# A nanobody against UPF0235 protein E3J72_14100

The target, UPF0235 protein E3J72_14100 from a Planctomycetota bacterium: MLEIRDSGRGIIIPVRATPGARRNAVLGLHGGRLKISVCAAPEGGKANKAVAGVLAKALRVRRSQVKLVTGETNRNKTFRVTGLTRDEIEARLNSL

The starting nanobody: EVQLVESGGGLVQAGGSLRLSCVASGIKIDTFVNAWYRQPPGNERDWVATINLFRTEYADSVKGRFTVSRDNAKNTLYLQMNSLEPEDTATYYCWDGKRNIWGQGTLVTVSS

The site combines the target's N-terminal residues (Met1, Leu2, Ile4), a strand (Val26 to Leu29), and a helix bearing Glu90, Leu93 and Asn94, followed by Leu96. The binder meets it with its three variable loops, CDR1, CDR2 and CDR3. Numbering runs sequentially along each chain and follows no antibody scheme.

All structures and binding changes here are computed predictions, not measurements. Each candidate makes replacements in the incumbent, the best binder so far, and is compared with it.

## CDR2 and its surroundings

Problem: Do Val33 to Thr in CDR1 and Phe54 to Ile in CDR2 together make the binder stickier?

Solution: No, it is predicted to be far less sticky. In the incumbent, Val33 rests against target Asn94, while Phe54 lies among target Leu2, Ile4, Glu90, Leu93 and Asn94. The candidate cannot be placed reliably. Losing the broad ring may matter, but the replacements cannot be judged separately.

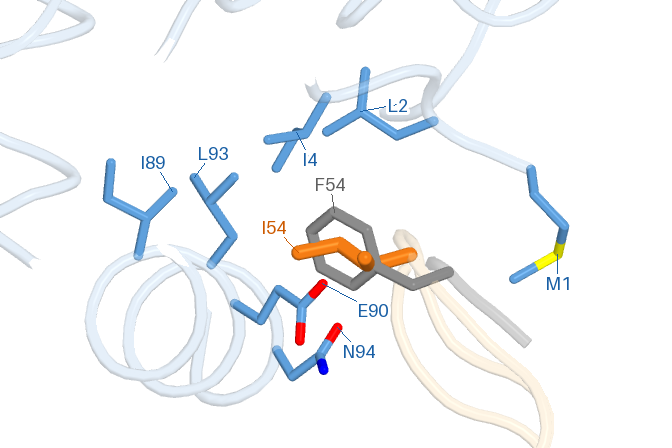
Phe54 to Ile near target Leu2, Ile4, Glu90, Leu93 and Asn94, with the old side chain gray, the new one orange and target residues blue. In every panel, a dashed line is a polar contact in that particular model; the description keeps to bonds found in a majority of the models.

Problem: Might Ile51 to Tyr with Phe54 to His, both in CDR2, be expected to bind more poorly?

Solution: Yes, much poorer binding is expected. Ile51 normally touches target Met1, but this candidate has no dependable pose. Tyrosine adds bulk and histidine puts a polar ring against a largely greasy patch, so either could be responsible.

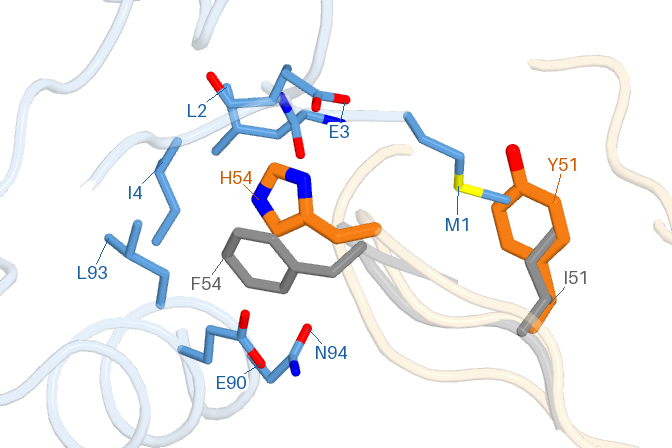
Phe54 to His and Ile51 to Tyr, laid onto the incumbent's pose near target Met1, Leu2, Ile4 and Leu93.

Problem: Is Ile51 to Asp, on its own, favourable or unfavourable for binding?

Solution: It is predicted to be unfavourable. The contact with target Met1 disappears, and Asp51 finds no lasting partner. A short, charged side chain is probably a poor match for methionine's nonpolar one.

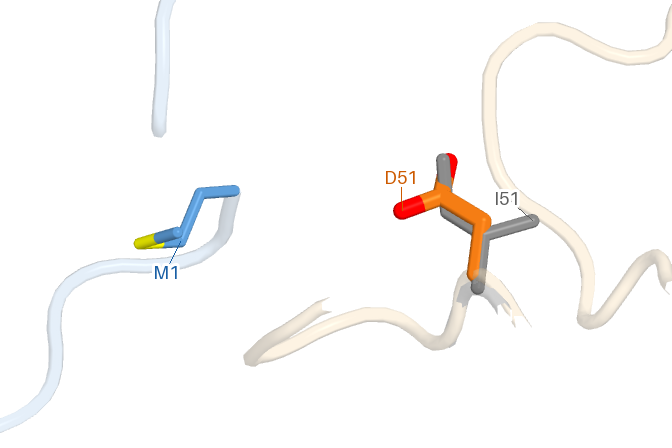
Ile51 to Asp beside target Met1.

Problem: Is Arg55 to Tyr, in CDR2, bad news for binding?

Solution: Yes, predicted binding suffers badly. Arg55 forms a salt bridge, a pairing of opposite charges, with target Glu90. Neutral tyrosine cannot reproduce it, which may be part of why the candidate's placement becomes uncertain.

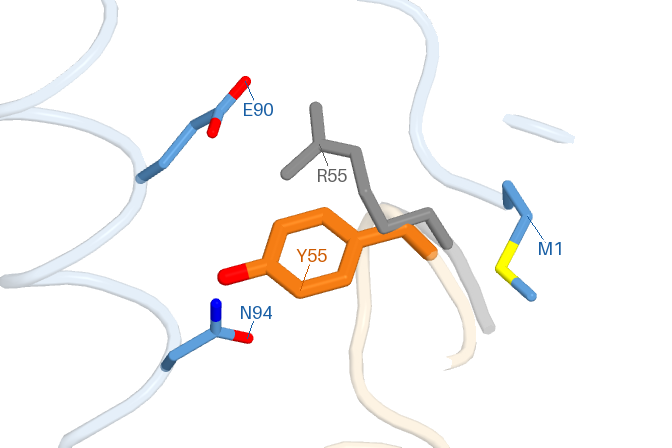
Arg55 to Tyr near target Met1, Glu90 and Asn94.

Problem: Would Leu53 to Val with Phe54 to Leu leave the binder binding any differently from the incumbent?

Solution: Yes, far more weakly, by prediction. Leu53 lies against target Leu29 and Leu93 and makes backbone hydrogen bonds to target Leu2 and Asn94. With both CDR2 side chains shrunk, no reliable pose emerges. Staying hydrophobic is apparently not enough for this pair.

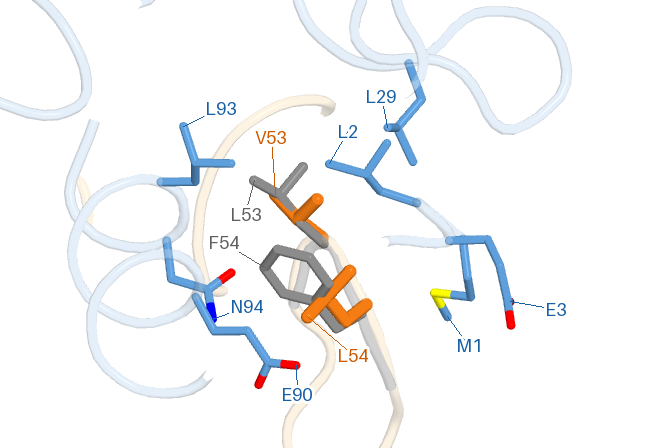
Leu53 to Val and Phe54 to Leu, laid onto the incumbent's pose near target Leu2, Leu29, Leu93 and Asn94.

## The CDR1 side of the interface

Problem: Does Phe32 to Leu, in CDR1, make the binder stickier?

Solution: No, it is predicted to be about equally sticky. Leucine meets target Leu96 just as phenylalanine does, suggesting that this contact needs no aromatic ring. The incumbent keeps Phe32.

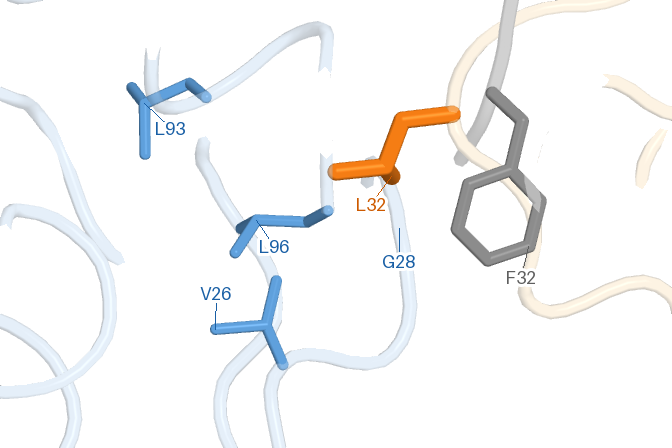
Phe32 to Leu near target Val26, Gly28, Leu93 and Leu96.

Problem: Might Thr31 to His in CDR1, with Lys98 to Arg in CDR3, be expected to bind more poorly?

Solution: No, it should bind better, and both replacements enter the incumbent. Thr31 touches target Leu27 and Gly28, whereas His31 reaches Leu29 on the same strand. Lys98 rests on target Leu96, while Arg98 comes near target Arg23, a potentially repulsive neighbour. The strand contact is a plausible source of the gain, but neither replacement is tested alone.

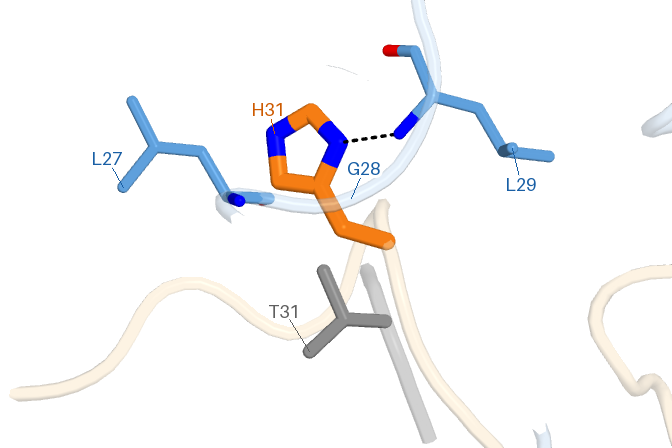
Thr31 to His beside target Leu27, Gly28 and Leu29.

Problem: Is Phe32 to Ile, combined with Leu53 to Ser in CDR2, favourable or unfavourable?

Solution: It is predicted to be strongly unfavourable. In the current incumbent, Phe32 spans target Val26, Leu27, Gly28 and Leu96, and Leu53 covers target Leu29 and Leu93. The candidate has no trustworthy pose. The earlier tolerance of Leu32 points suspicion at small, polar Ser53, although isoleucine is shaped differently from leucine and may contribute.

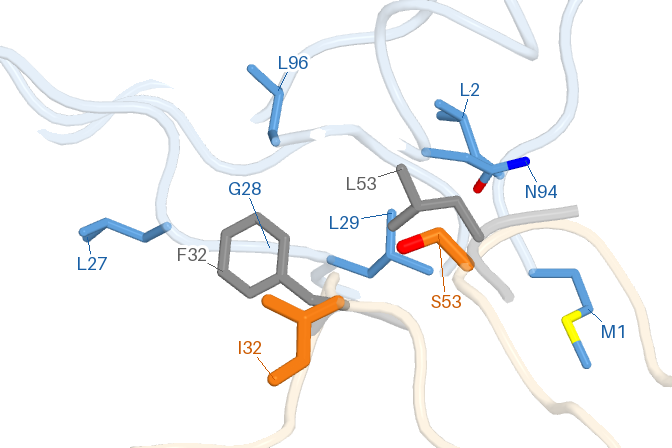
Leu53 to Ser and Phe32 to Ile, laid onto the incumbent's pose near target Leu2, Gly28, Leu29, Asn94 and Leu96.

## Around target Asn94

Problem: Is Gly97 to Lys, in CDR3, bad news for binding?

Solution: No, it is good news: predicted binding rises, and Lys97 is carried forward. Gly97 has no persistent contact, while lysine just grazes target Asn94. Meanwhile binder Leu53 loses its contact with target Leu29. These small shifts do not clearly explain the gain.

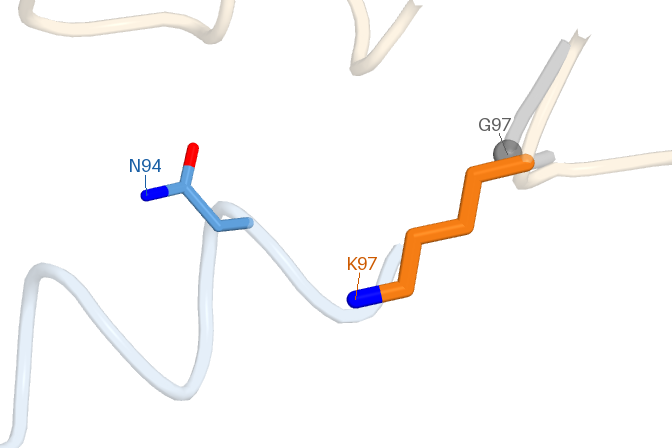
Gly97 to Lys near target Asn94.

Problem: Would Leu53 to Val, this time alone, change how the binder binds?

Solution: Yes, it is expected to bind far more weakly. Val53 keeps the backbone hydrogen bonds to target Leu2 and Asn94, still lies against Asn94, and adds packing on target Leu2 and Leu29. The contacts therefore do not explain the loss. Leucine's longer reach may simply fit better than valine, which branches next to the backbone.

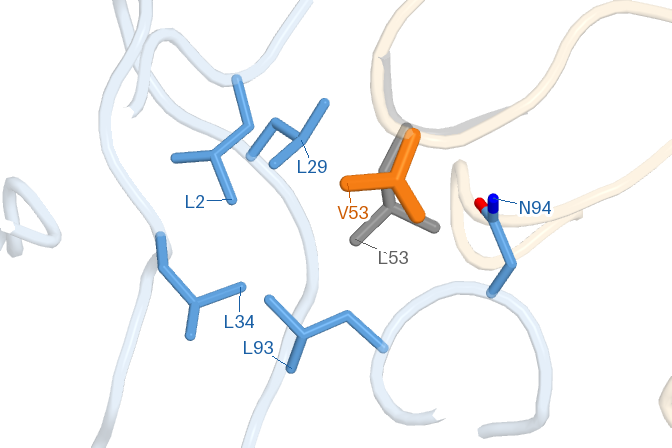
Leu53 to Val among target Leu2, Leu29, Leu34, Leu93 and Asn94.

Problem: Does Lys97 to Ile make the binder stickier?

Solution: No, it is predicted to be much less sticky. The light touch on target Asn94 goes, and binder Leu53 shifts its packing from target Asn94 to Leu29. That seems little for so large a drop. Since lysine also outperforms glycine, its charge or long, flexible reach may matter.

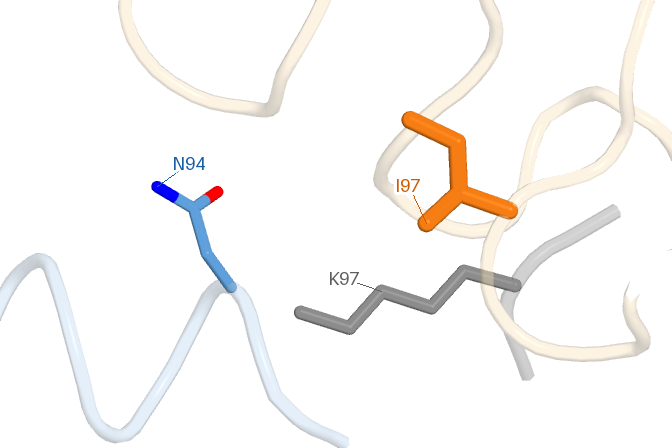
Lys97 to Ile near target Asn94.

Problem: Might Val33 to Glu, in CDR1, be expected to bind more poorly?

Solution: Yes, poorer binding is expected. Val33 sits against target Asn94, but Glu33 holds no regular contact, and binder Leu53 again trades packing on target Asn94 for Leu29. A compact, uncharged side chain seems to suit this spot better.

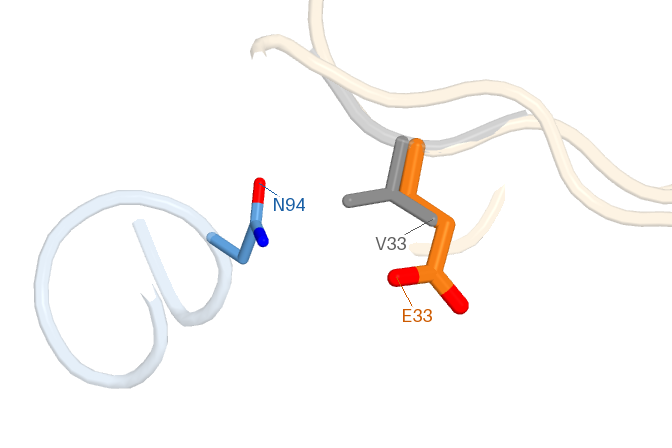
Val33 to Glu beside target Asn94.

Problem: Is Phe54 to Ala, in CDR2, favourable or unfavourable?

Solution: It is predicted to be highly unfavourable. A methyl group replaces the ring that links target Leu2 and Ile4 with Glu90, Leu93 and Asn94 on the helix, and the binder can no longer be placed with confidence. This single replacement isolates Phe54 and suggests that its broad hydrophobic surface anchors the interface.

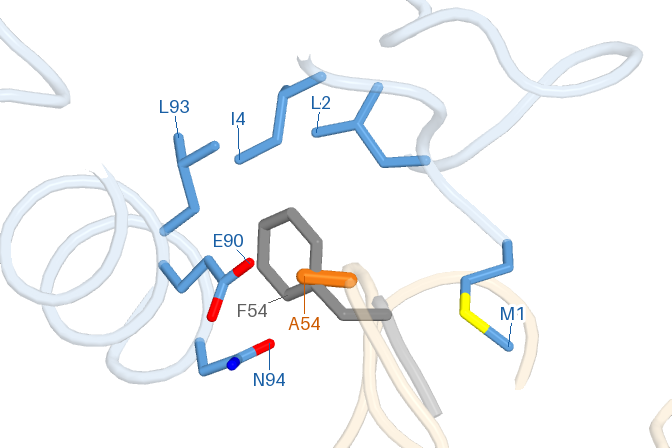
Phe54 to Ala among target Leu2, Ile4, Glu90, Leu93 and Asn94.

Problem: Is Asn52 to Leu, in CDR2, bad news for binding?

Solution: Yes, predicted binding falls sharply. Binder Asn52 nestles against target Asn94, whereas the leucine candidate has no settled pose. The side chains are similar in size, so the polar amide may be what counts, perhaps by supporting the loop's shape.

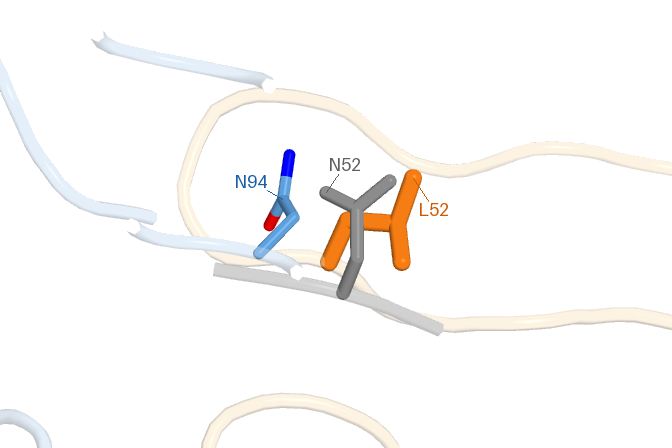
Asn52 to Leu beside target Asn94.

## Facing the strand and the helix

Problem: Would Asp30 to Tyr, in CDR1, leave the binder binding any differently?

Solution: Yes, it should bind more strongly, and Tyr30 joins the incumbent. Asp30 only brushes target Leu27, Gly28 and Leu29, and Tyr30 makes no sustained contact. Next door, however, binder His31 exchanges packing on target Leu29 for a hydrogen bond between their backbones. The benefit may be indirect, through better alignment of CDR1 with the strand.

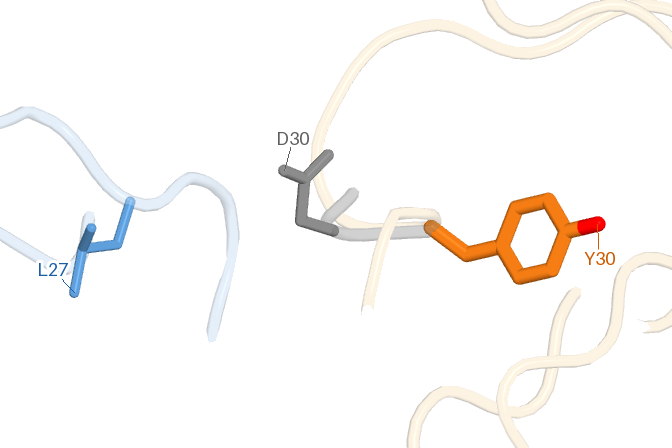
Asp30 to Tyr near target Leu27.

Problem: Does Asn52 to Phe make the binder stickier?

Solution: No, it is predicted to be far less sticky. With a large ring replacing the amide beside target Asn94, the pose is again unreliable. Together with the leucine result, this suggests that the position is ill suited to greasy side chains.

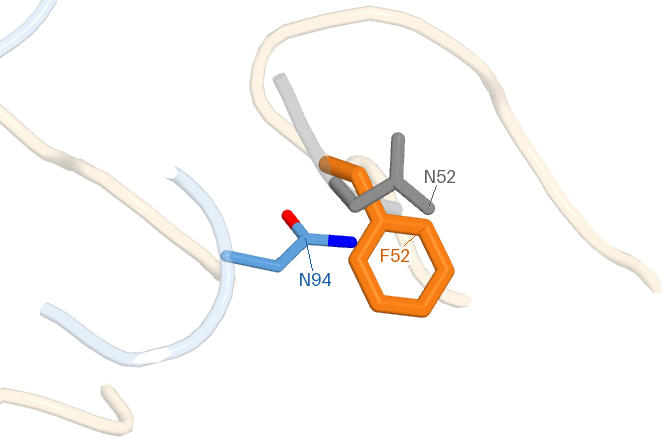
Asn52 to Phe beside target Asn94.

Problem: Might Arg55 to Gly, in CDR2, be expected to bind more poorly?

Solution: Yes, poorer binding is expected. The salt bridge to target Glu90 is lost, leaving only a faint contact with target Met1. Glycine and tyrosine both remove the charge, which supports its value. Tyrosine's steeper drop, against an earlier incumbent, may reflect an added cost of bulk.

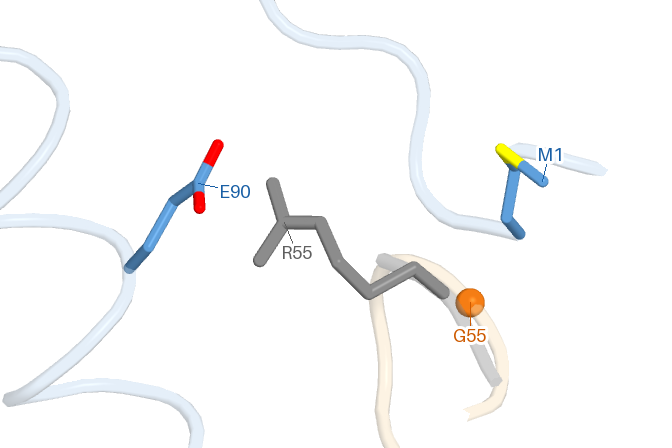
Arg55 to Gly near target Met1 and Glu90.

Problem: Is His31 to Leu in CDR1, with Phe54 to Lys in CDR2, favourable or unfavourable?

Solution: It is predicted to be very unfavourable. His31 lies against target Gly28 and hydrogen-bonds to the target Leu29 backbone through both its own backbone and its side chain. Leucine cannot supply the side-chain bond, and lysine brings charge to Phe54's mostly hydrophobic seat. No credible pose results, and either replacement could contribute.

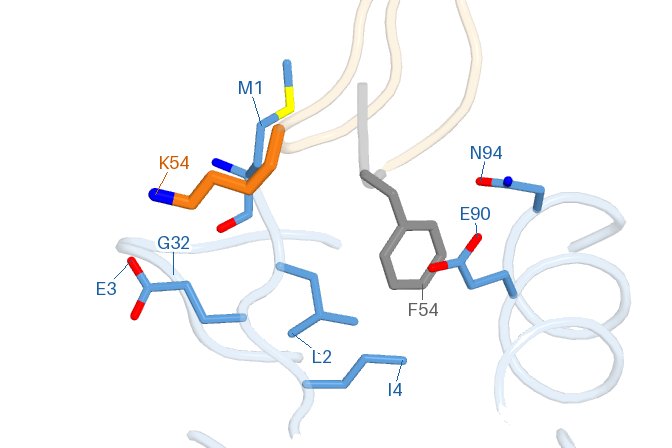
Phe54 to Lys, laid onto the incumbent's pose near target Leu2, Ile4, Glu90 and Asn94.

## What this target wants from a binder

The best design carries Asp30 to Tyr, Thr31 to His, Gly97 to Lys and Lys98 to Arg. It is predicted to bind far better than the starting nanobody, with a confidently modelled interface.

Its sequence: EVQLVESGGGLVQAGGSLRLSCVASGIKIYHFVNAWYRQPPGNERDWVATINLFRTEYADSVKGRFTVSRDNAKNTLYLQMNSLEPEDTATYYCWDKRRNIWGQGTLVTVSS

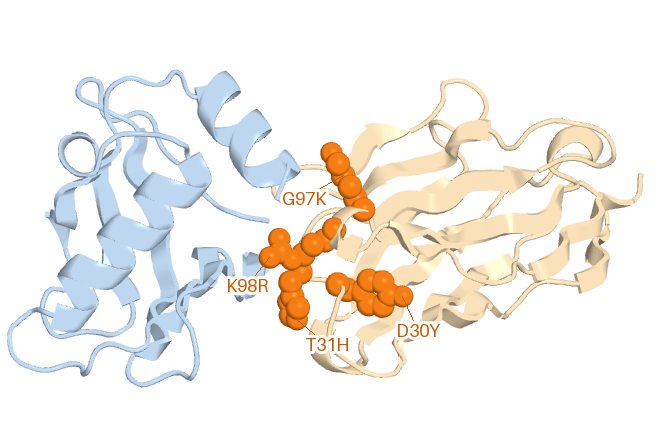
The final complex, with the target pale blue, the binder pale orange and the side chains that differ from the start as orange spheres.

The predictions favour leaving the binder's CDR2 intact. Phe54 supplies a large hydrophobic ring between the target's N-terminus and helix. Leu53 covers target Leu29 and Leu93 while its backbone bonds to target Leu2 and Asn94. Around them, nonpolar Ile51 meets target Met1, small polar Asn52 meets target Asn94, and positive Arg55 pairs with target Glu90.

In CDR1, they favour hydrogen bonding from His31 to the target Leu29 backbone, with Tyr30 alongside, a hydrophobic Phe or Leu at 32, and compact Val33. In CDR3, they favour Lys97, for reasons that remain unclear. Arg98 rests on target Leu96 in the final model, but its own contribution is untested.

They disfavour shrinking binder positions 53 or 54, placing greasy side chains at 52, adding acids at 33 or 51, removing the charge at 55, and putting isoleucine at 97.